Target: Type II toxin-antitoxin system PemK/MazF family toxin, from Chloroflexota. MPSTTIYKQGDILLVPFPYTDQSAIKRRPAVVLSSETYNRLHPDIILAPITSQITNRPDEVSLVDWQTAGLLKPGVVKPILSSFDATLVRRQLGKLSANDLQAVRAMFAQILDLNP
Starting binder, a nanobody, with each chain numbered sequentially: QVQLVESGGGSVQAGGSLRLSCAASGSTSSIKSMGWFRQAPGKEREGVAALYVALLSTYYADSVKGRFTVSLDNAKNTVYLQMNSLKPEDTALYYCAAALRFHSRLLPVEDYDYWGQGTQVTVSA

Folding the sequences together gives this model.
Amino acid sequence: MPSTTIYKQGDILLVPFPYTDQSAIKRRPAVVLSSETYNRLHPDIILAPITSQITNRPDEVSLVDWQTAGLLKPGVVKPILSSFDATLVRRQLGKLSANDLQAVRAMFAQILDLNP
Amino acid sequence: QVQLVESGGGSVQAGGSLRLSCAASGSTSSIKSMGWFRQAPGKEREGVAALYVALLSTYYADSVKGRFTVSLDNAKNTVYLQMNSLKPEDTALYYCAAALRFHSRLLPVEDYDYWGQGTQVTVSA
């Protein structure tokens, strides 16, 4: 596929994360947080990882609509922001429902103090 | 510990308006969302309107869309419900609630951790 794909906030992508020994690449689902305008103008996209490990922490979002979003397991969006070159995307898995995306947006707005 | 105190309930004729208030106190920085719920006699408690505190994005039950508005005054830790074009079907005990975790759907009753005592709204035909 050509690298002209423009990802949007809420898209769920499969991206590589290094293991601690750096001999293995673990692919992990992540949700796009950067705007379409940012993603069009920059080689990088800003992502938050999704994990199936439930930790029951207050600053996480447990996804309700994970199956229709393209995930194989229930997932939790972690309060972590990472920048990745868009060419590292392995594939697009789906996108968050509107309700799940709003919860993720609210979490990041609160932890980053963006909307007092 | 979070305490919620509702006020502003009362009786009004159909077509009228009321504004409910819910003052939050205690550990209010831990609140992620706040909402209004109602329970009519013989019915289950249902979500009416809610918002995320930080983002202020709002959710409404279909039965109240366009008539009710939820809002937040962060400086006073107070959430409001402006109820316009009231109908007899809106008659209920109205509760304020607060959630301490981020939930993707804000209207389910089971997602809320703290509740007020309720304020009665009565709408006569």
């Amino acid at each position: 596929m050509p690298s002209t794909t423009i990802y949007k906030q809420g898209d769920i992508l499969l991206v590589p994360f290094p293991y601690t020994d750096q001999s293995a690449i673990k692919r992990r689902p992540a949700v796009v947080l950067s705007s379409e305008t940012y993603n069009r103008l920059h080689p990088d996209i800003i992502l938050a990882p999704i994990t199936s490990q439930i930790t029951n922490r207050p600053d996480e979002v447990s996804l309700v609509d994970w199956q229709t979003a393209g995930l194989l397991k229930p997932g939790v969006v972690k309060p972590i922001l990472s920048s990745f070159d868009a060419t590292l995307v392995r594939r697009q898995l789906g996108k968050l429902s509107a309700n799940d995306l709003q919860a993720v947006r609210a979490m990041f707005a609160q932890i980053l103090d963006l909307n007092p | 510990q979070v305490q919620l105190v509702e006020s502003g309930g009362g009786s009004v004729q159909a077509g009228g308006s009321l504004r409910l208030s819910c003052a939050a106190s205690g550990s209010t920085s831990s609140i992620k969302s706040m909402g209004w719920f109602r329970q009519a006699p013989g019915k289950e408690r249902e979500g009416v309107a809610a918002l995320y505190v930080a983002l202020l994005s709002t959710y409404y039950a279909d039965s109240v869309k366009g008539r009710f508005t939820v809002s937040l005054d962060n400086a006073k830790n107070t959430v409001y419900l402006q109820m316009n074009s009231l109908k007899p079907e809106d008659t209920a005990l109205y509760y304020c609630a607060a959630a301490l975790r981020f939930h993707s759907r804000l209207l389910p009753v089971e997602d809320y951790d703290y509740w007020g005592q309720g304020t009665q709204v009565t709408v006569s035909a």

Every structure and every binding outcome described here is computed; none has been measured.

Might the Y52->V variant be expected to bind the target more poorly? Y52 sits in CDR2 of the binder.

Prediction: Yes, much poorer binding is expected, so the starting design remains the best design so far. Y52 packs on the target's Q102, A103 and A106. V52 cannot be placed reliably by the modelling, so its own contacts cannot be read. A likely reason for the drop is that valine is smaller and has no aromatic ring, leaving less surface to cover these helix residues.

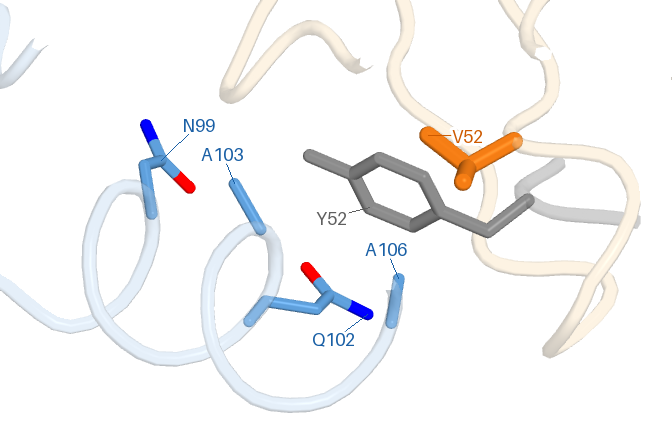
Close-up of Y52->V, with the old side chain in gray, the new one in orange and target residues N99, Q102, A103 and A106 in blue. Dashes in these pictures mark polar contacts in a single prediction; the discussion ignores those that don't recur across predictions.

Is the F102->L variant predicted to be the better binder here? F102 belongs to the binder's CDR3.

Prediction: No, it is predicted to be far worse, and the starting design stays in place. F102 packs on the target's A106, M107 and Q110, while the position of L102 is too uncertain to interpret. Leucine is also greasy, so loss of hydrophobic character is not the obvious problem; the missing aromatic ring is a more plausible one.

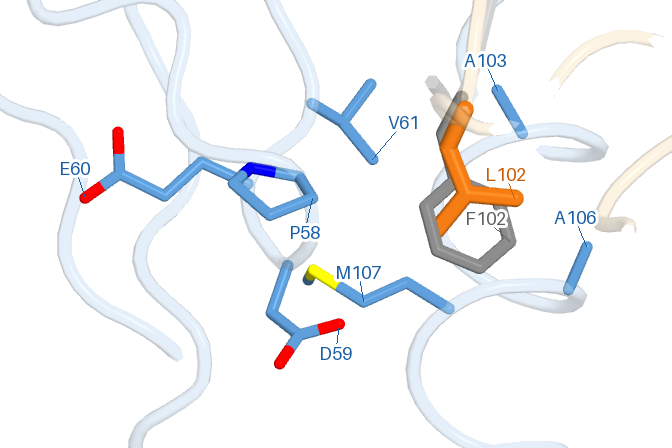
Close-up of F102->L, with target residues including E60, A103, A106 and M107.

What verdict would you give L56->Y for binding the target? L56 is another CDR2 residue of the binder.

Prediction: Favourable; binding is expected to go up, and Y56 is carried forward into the best design so far. L56 makes no steady contact with the target, whereas Y56 packs on the target's P116. Tyrosine's larger, aromatic side chain probably helps it make use of that proline.

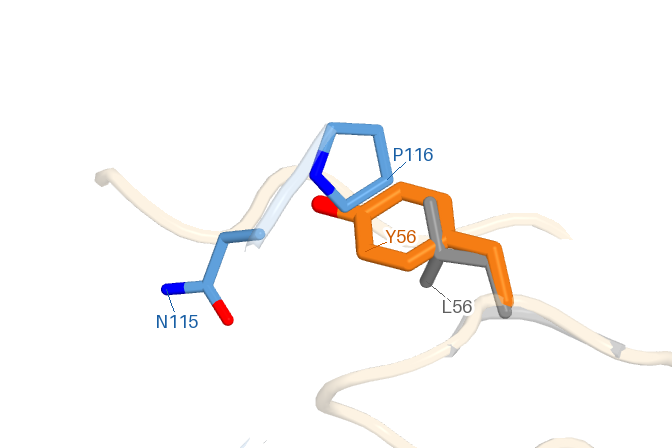
Close-up of L56->Y, with target residues N115 and P116.

Is binding to the target enhanced by the Y59->R variant? Y59 is also in the binder's CDR2.

Prediction: No, it is diminished, and Y59 is kept. This happens even though the new side chain gains a contact: Y59 only grazes the target's N99 and Q102, while R59 hydrogen-bonds to N99. Elsewhere, the binder's Y56 loses its packing on P116. That loss may contribute, but the contacts do not settle the matter. A new hydrogen bond does not guarantee a better predicted binder.

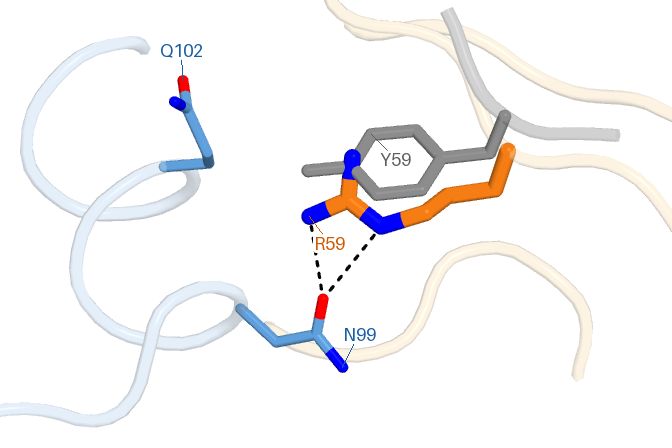
Close-up of Y59->R, with target residues N99 and Q102.

Does R105->Y weaken the interaction between the binder and the target? This is R105 of the binder's CDR3, not the target's own R105.

Prediction: No, the interaction is expected to tighten, and Y105 joins Y56 in the best design so far. The binder's R105 forms a salt bridge with the target's D65. Y105 gives up that charge pairing but packs on V64, D65 and N99 and hydrogen-bonds to both D65 and N99. Tyrosine probably suits this mixed patch because it combines an aromatic ring with a polar hydroxyl.

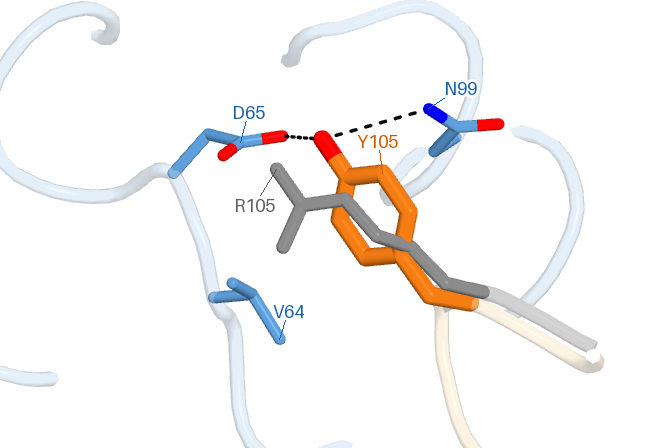
Close-up of R105->Y, with target residues V64, D65 and N99.

Might the L55->E variant be expected to bind the target more poorly? L55 lies in the binder's CDR2.

Prediction: Yes, much poorer binding is expected, and L55 stays. L55 packs on the target's R105 and A106, but E55 has no dependable modelled position. An acidic side chain might seem a good partner for the basic R105. Even so, glutamate is probably a poor replacement for a greasy side chain beside A106.

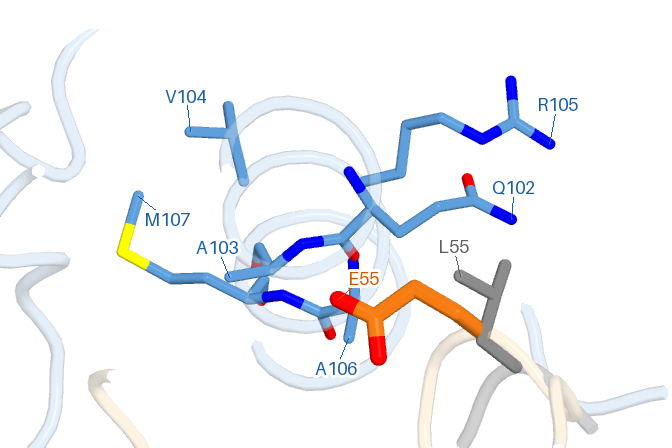
Close-up of L55->E, the variant laid onto the earlier design's pose, with target residues including Q102, R105, A106 and M107.

Is the Y52->V + Y56->L variant predicted to be the better binder here? Both mutations are in CDR2, and the second restores the starting residue.

Prediction: No, it is predicted to be far worse, so both tyrosines are retained. Y52 packs on the target's Q102, A103 and A106, and Y56 on P116; neither replacement can be placed with confidence. Y52->V alone was also predicted to be much worse in the starting design, so it may account for much of the drop, but this pair does not separate the two effects.

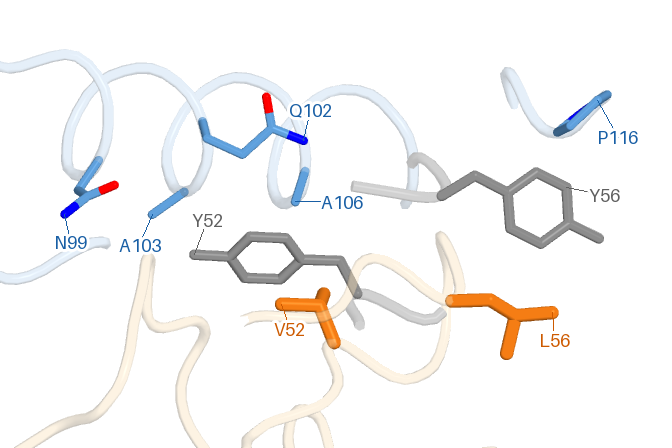
Close-up of Y52->V + Y56->L, with target residues N99, Q102, A103, A106 and P116.

What verdict would you give Y52->V + Y59->R for binding the target? Both positions are in CDR2.

Prediction: Unfavourable; binding is expected to go down sharply, and neither mutation is kept. Y52 has its packing on Q102, A103 and A106 to lose, while Y59 touches N99 and Q102 only lightly. The new side chains have no trustworthy placement. Each mutation was predicted to be unfavourable alone in an earlier background, so the result is consistent with both, without showing how the loss divides.

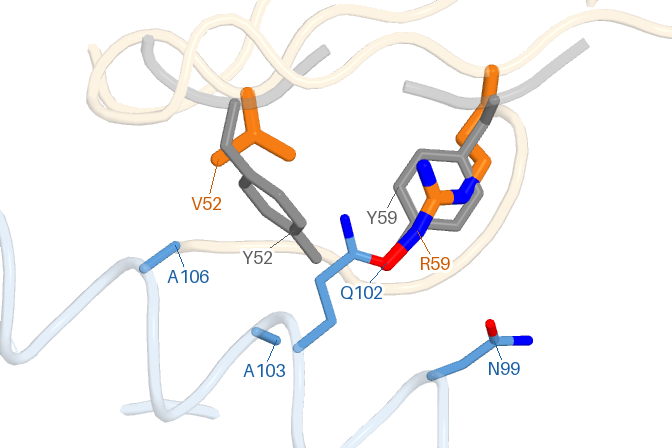
Close-up of Y52->V + Y59->R, with target residues N99, Q102, A103 and A106.

Is binding to the target enhanced by the A54->L + F102->I variant? A54 is in CDR2 and F102 in CDR3.

Prediction: No, it is strongly diminished, and the best design so far is unchanged. A54 packs on the target's A109 and Q110, and F102 on A106, M107 and Q110. The model gives no reliable position for L54 or I102. Isoleucine, like leucine, lacks phenylalanine's ring, which may matter here, but the bulkier residue at 54 could also be responsible.

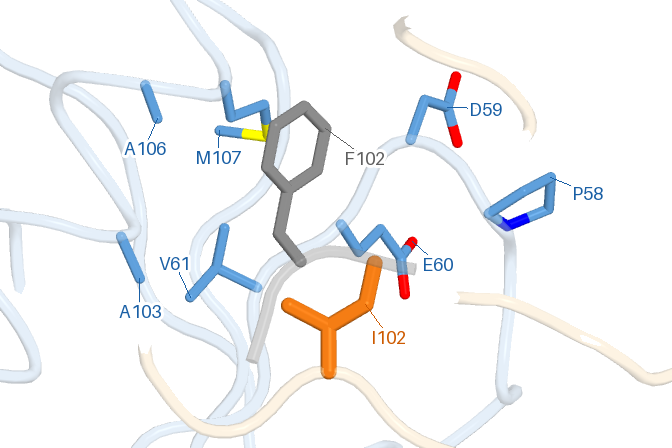
Close-up of F102->I, with target residues including E60, A103, A106 and M107.

Does Y105->S weaken the interaction between the binder and the target? The mutation is in the binder's CDR3.

Prediction: Yes, it is expected to weaken the interaction, and Y105 is kept. Y105 packs on V64, D65 and N99 and hydrogen-bonds to D65 and N99; S105 makes no steady contact with the target. Serine has a hydroxyl too, but it is probably too small to replace what tyrosine does here.

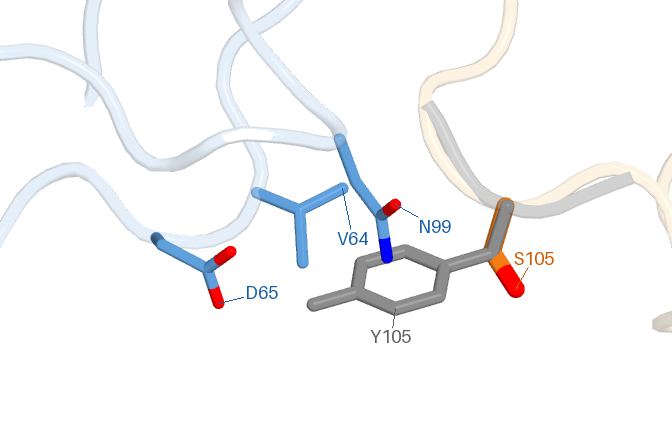
Close-up of Y105->S, with target residues V64, D65 and N99.

Might the A54->L + Y105->R variant be expected to bind the target more poorly? The mutations fall in CDR2 and CDR3, and the second restores the starting arginine.

Prediction: Yes, much poorer binding is expected, and neither mutation is adopted. A54's packing on A109 and Q110 and Y105's contacts with V64, D65 and N99 are all put at risk, and neither new side chain is confidently placed. The earlier R105->Y comparison already favored tyrosine over arginine, but how much A54->L adds to the loss remains unresolved.

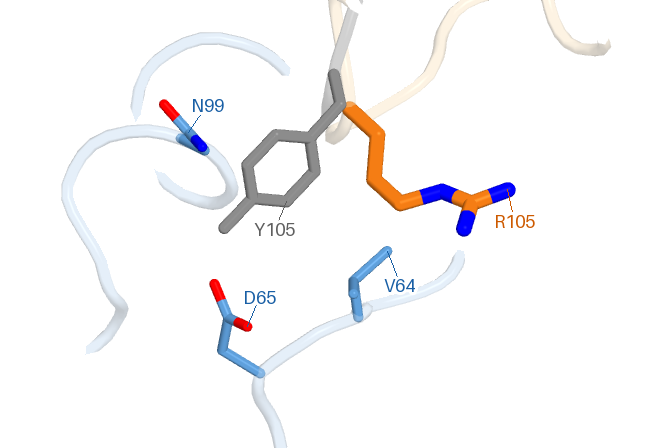
Close-up of Y105->R, with target residues V64, D65 and N99.

Is the Y56->E variant predicted to be the better binder here? The position is in CDR2.

Prediction: No, it is predicted to be about equal, and Y56 is retained. Y56 packs on the target's P116, while E56 only skims it. Losing most of this contact carries no clear predicted cost, so the packing on P116 is probably not a major support for the interface.

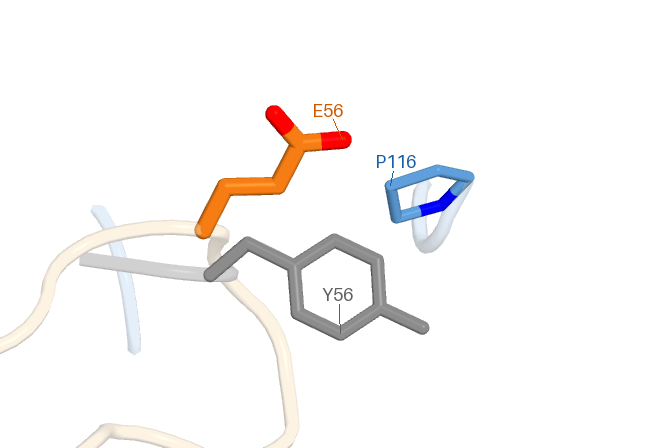
Close-up of Y56->E, with target residue P116.

What verdict would you give Y59->R + P108->T for binding the target? Y59 is in CDR2 and P108 in CDR3.

Prediction: Favourable; binding is expected to go up, and both mutations enter the best design so far. R59 hydrogen-bonds to the target's N99, where Y59 had only a light touch. Neither P108 nor T108 makes steady contact. The binder's K32 gains a hydrogen bond to Q110, while S57 loses one to Q102. Y59->R alone was unfavourable before Y105 was present, so the gain could depend on P108->T, on the changed background or on both.

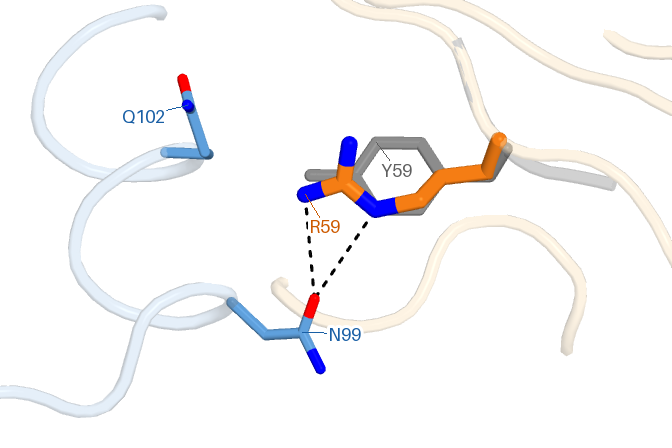
Close-up of Y59->R, with target residues N99 and Q102.

Is binding to the target enhanced by the A54->G + L55->V variant? These are neighboring positions in CDR2.

Prediction: No, it is diminished, and A54 and L55 remain. A54 packs on A109 and Q110, but G54 just brushes N115. L55 packs on the target's R105 and A106, while V55 keeps only A106. The binder's K32 also loses its packing on Q110. Both replacements are smaller, which probably reduces the contact surface, though their separate effects are unknown.

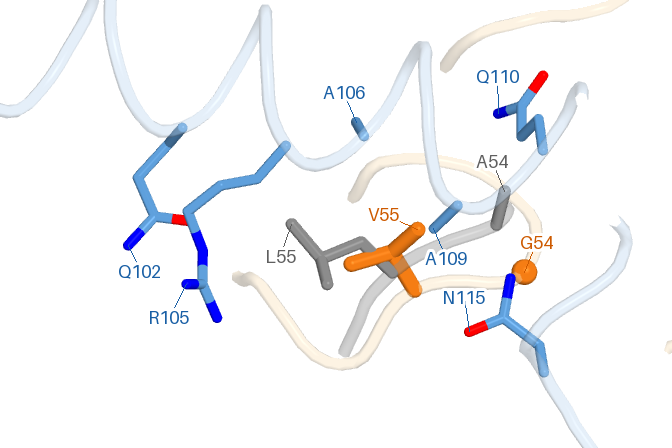
Close-up of A54->G + L55->V, with target residues Q102, R105, A106, A109, Q110 and N115.

Does Y52->V weaken the interaction between the binder and the target? The mutation is now tested in the best design so far, which carries Y56, R59, Y105 and T108.

Prediction: No, the interaction is essentially unaffected, and Y52 is kept. V52 has only faint contact with Q102 and A106, and K32 loses its contacts with P58, D59 and Q110. In exchange, A54 packs on A106, L55 on A109 and Y56 on P116. These new contacts may offset the losses. The same mutation was predicted to be very damaging in the starting design, so its cost depends on the surrounding sequence.

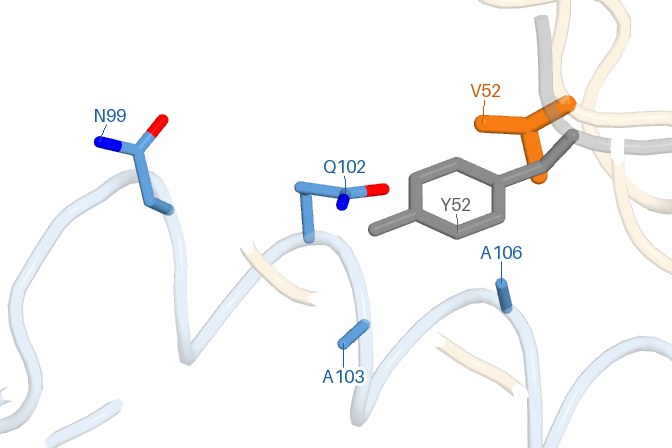
Close-up of Y52->V, with target residues N99, Q102, A103 and A106.

Might the K32->S + F102->Y variant be expected to bind the target more poorly? K32 is in CDR1 and F102 in CDR3.

Prediction: Yes, much poorer binding is expected, and neither mutation is kept. Y102 retains the packing on A106, M107 and Q110 and adds a hydrogen bond to Q110. S32 only grazes Q110, losing K32's packing on P58, its salt bridge with D59 and its hydrogen bond to Q110. Serine has no charge to pair with D59, but the preceding variant also lost that salt bridge at no clear predicted cost. The contacts therefore leave the size of the drop unexplained.

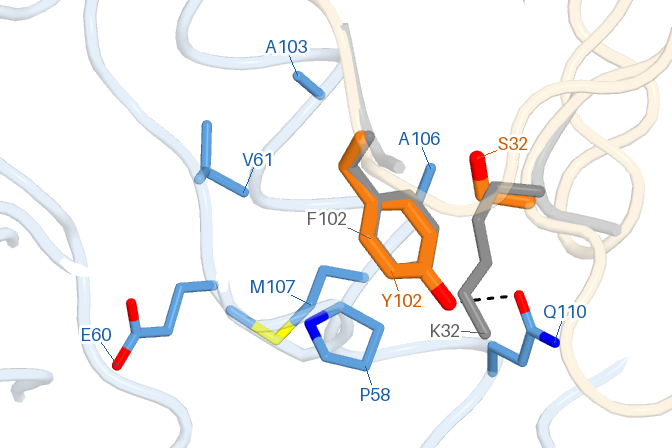
Close-up of K32->S + F102->Y, with target residues including P58, E60, A106, M107 and Q110.

The best design overall carries L56->Y + Y59->R + R105->Y + P108->T and is predicted to bind far better than the starting nanobody: QVQLVESGGGSVQAGGSLRLSCAASGSTSSIKSMGWFRQAPGKEREGVAALYVALYSTRYADSVKGRFTVSLDNAKNTVYLQMNSLKPEDTALYYCAAALRFHSYLLTVEDYDYWGQGTQVTVSA

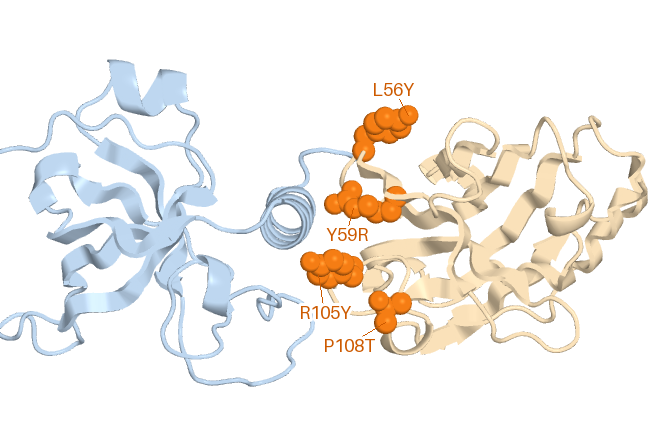
The whole final complex, with the target in pale blue, the binder in pale orange and the side chains that differ from the start shown as orange spheres.

The predictions favor a binder that covers the target's helix residues from Q102 to Q110 with well-fitted, mostly nonpolar side chains. At 102, phenylalanine is the safest choice: leucine alone was strongly unfavourable, and isoleucine and tyrosine fared badly in combinations that leave their own effects uncertain. At 55, leucine is favored and glutamate is best avoided. At 54, alanine is the cautious choice, since leucine and glycine appeared only in losing pairs. Y52 is a sound default, although valine was tolerated in the latest background.

Beside V64, D65 and N99, the predictions favor tyrosine at 105, which packs and hydrogen-bonds, over arginine or serine. K32 is worth keeping for its contacts with P58, D59 and Q110, though its separate value is untested. R101, which hydrogen-bonds to the backbone of N56, and S104, which hydrogen-bonds to D100, were never varied, so their importance is also open.

Position 56 is more forgiving: tyrosine was favored over leucine, but glutamate did about as well as tyrosine. Arginine at 59 can reach N99, yet it was favored only alongside P108->T and after Y105 was in place. The broader lesson is to avoid shrinking or charging the nonpolar contacts, and to retest a mutation when its surroundings change.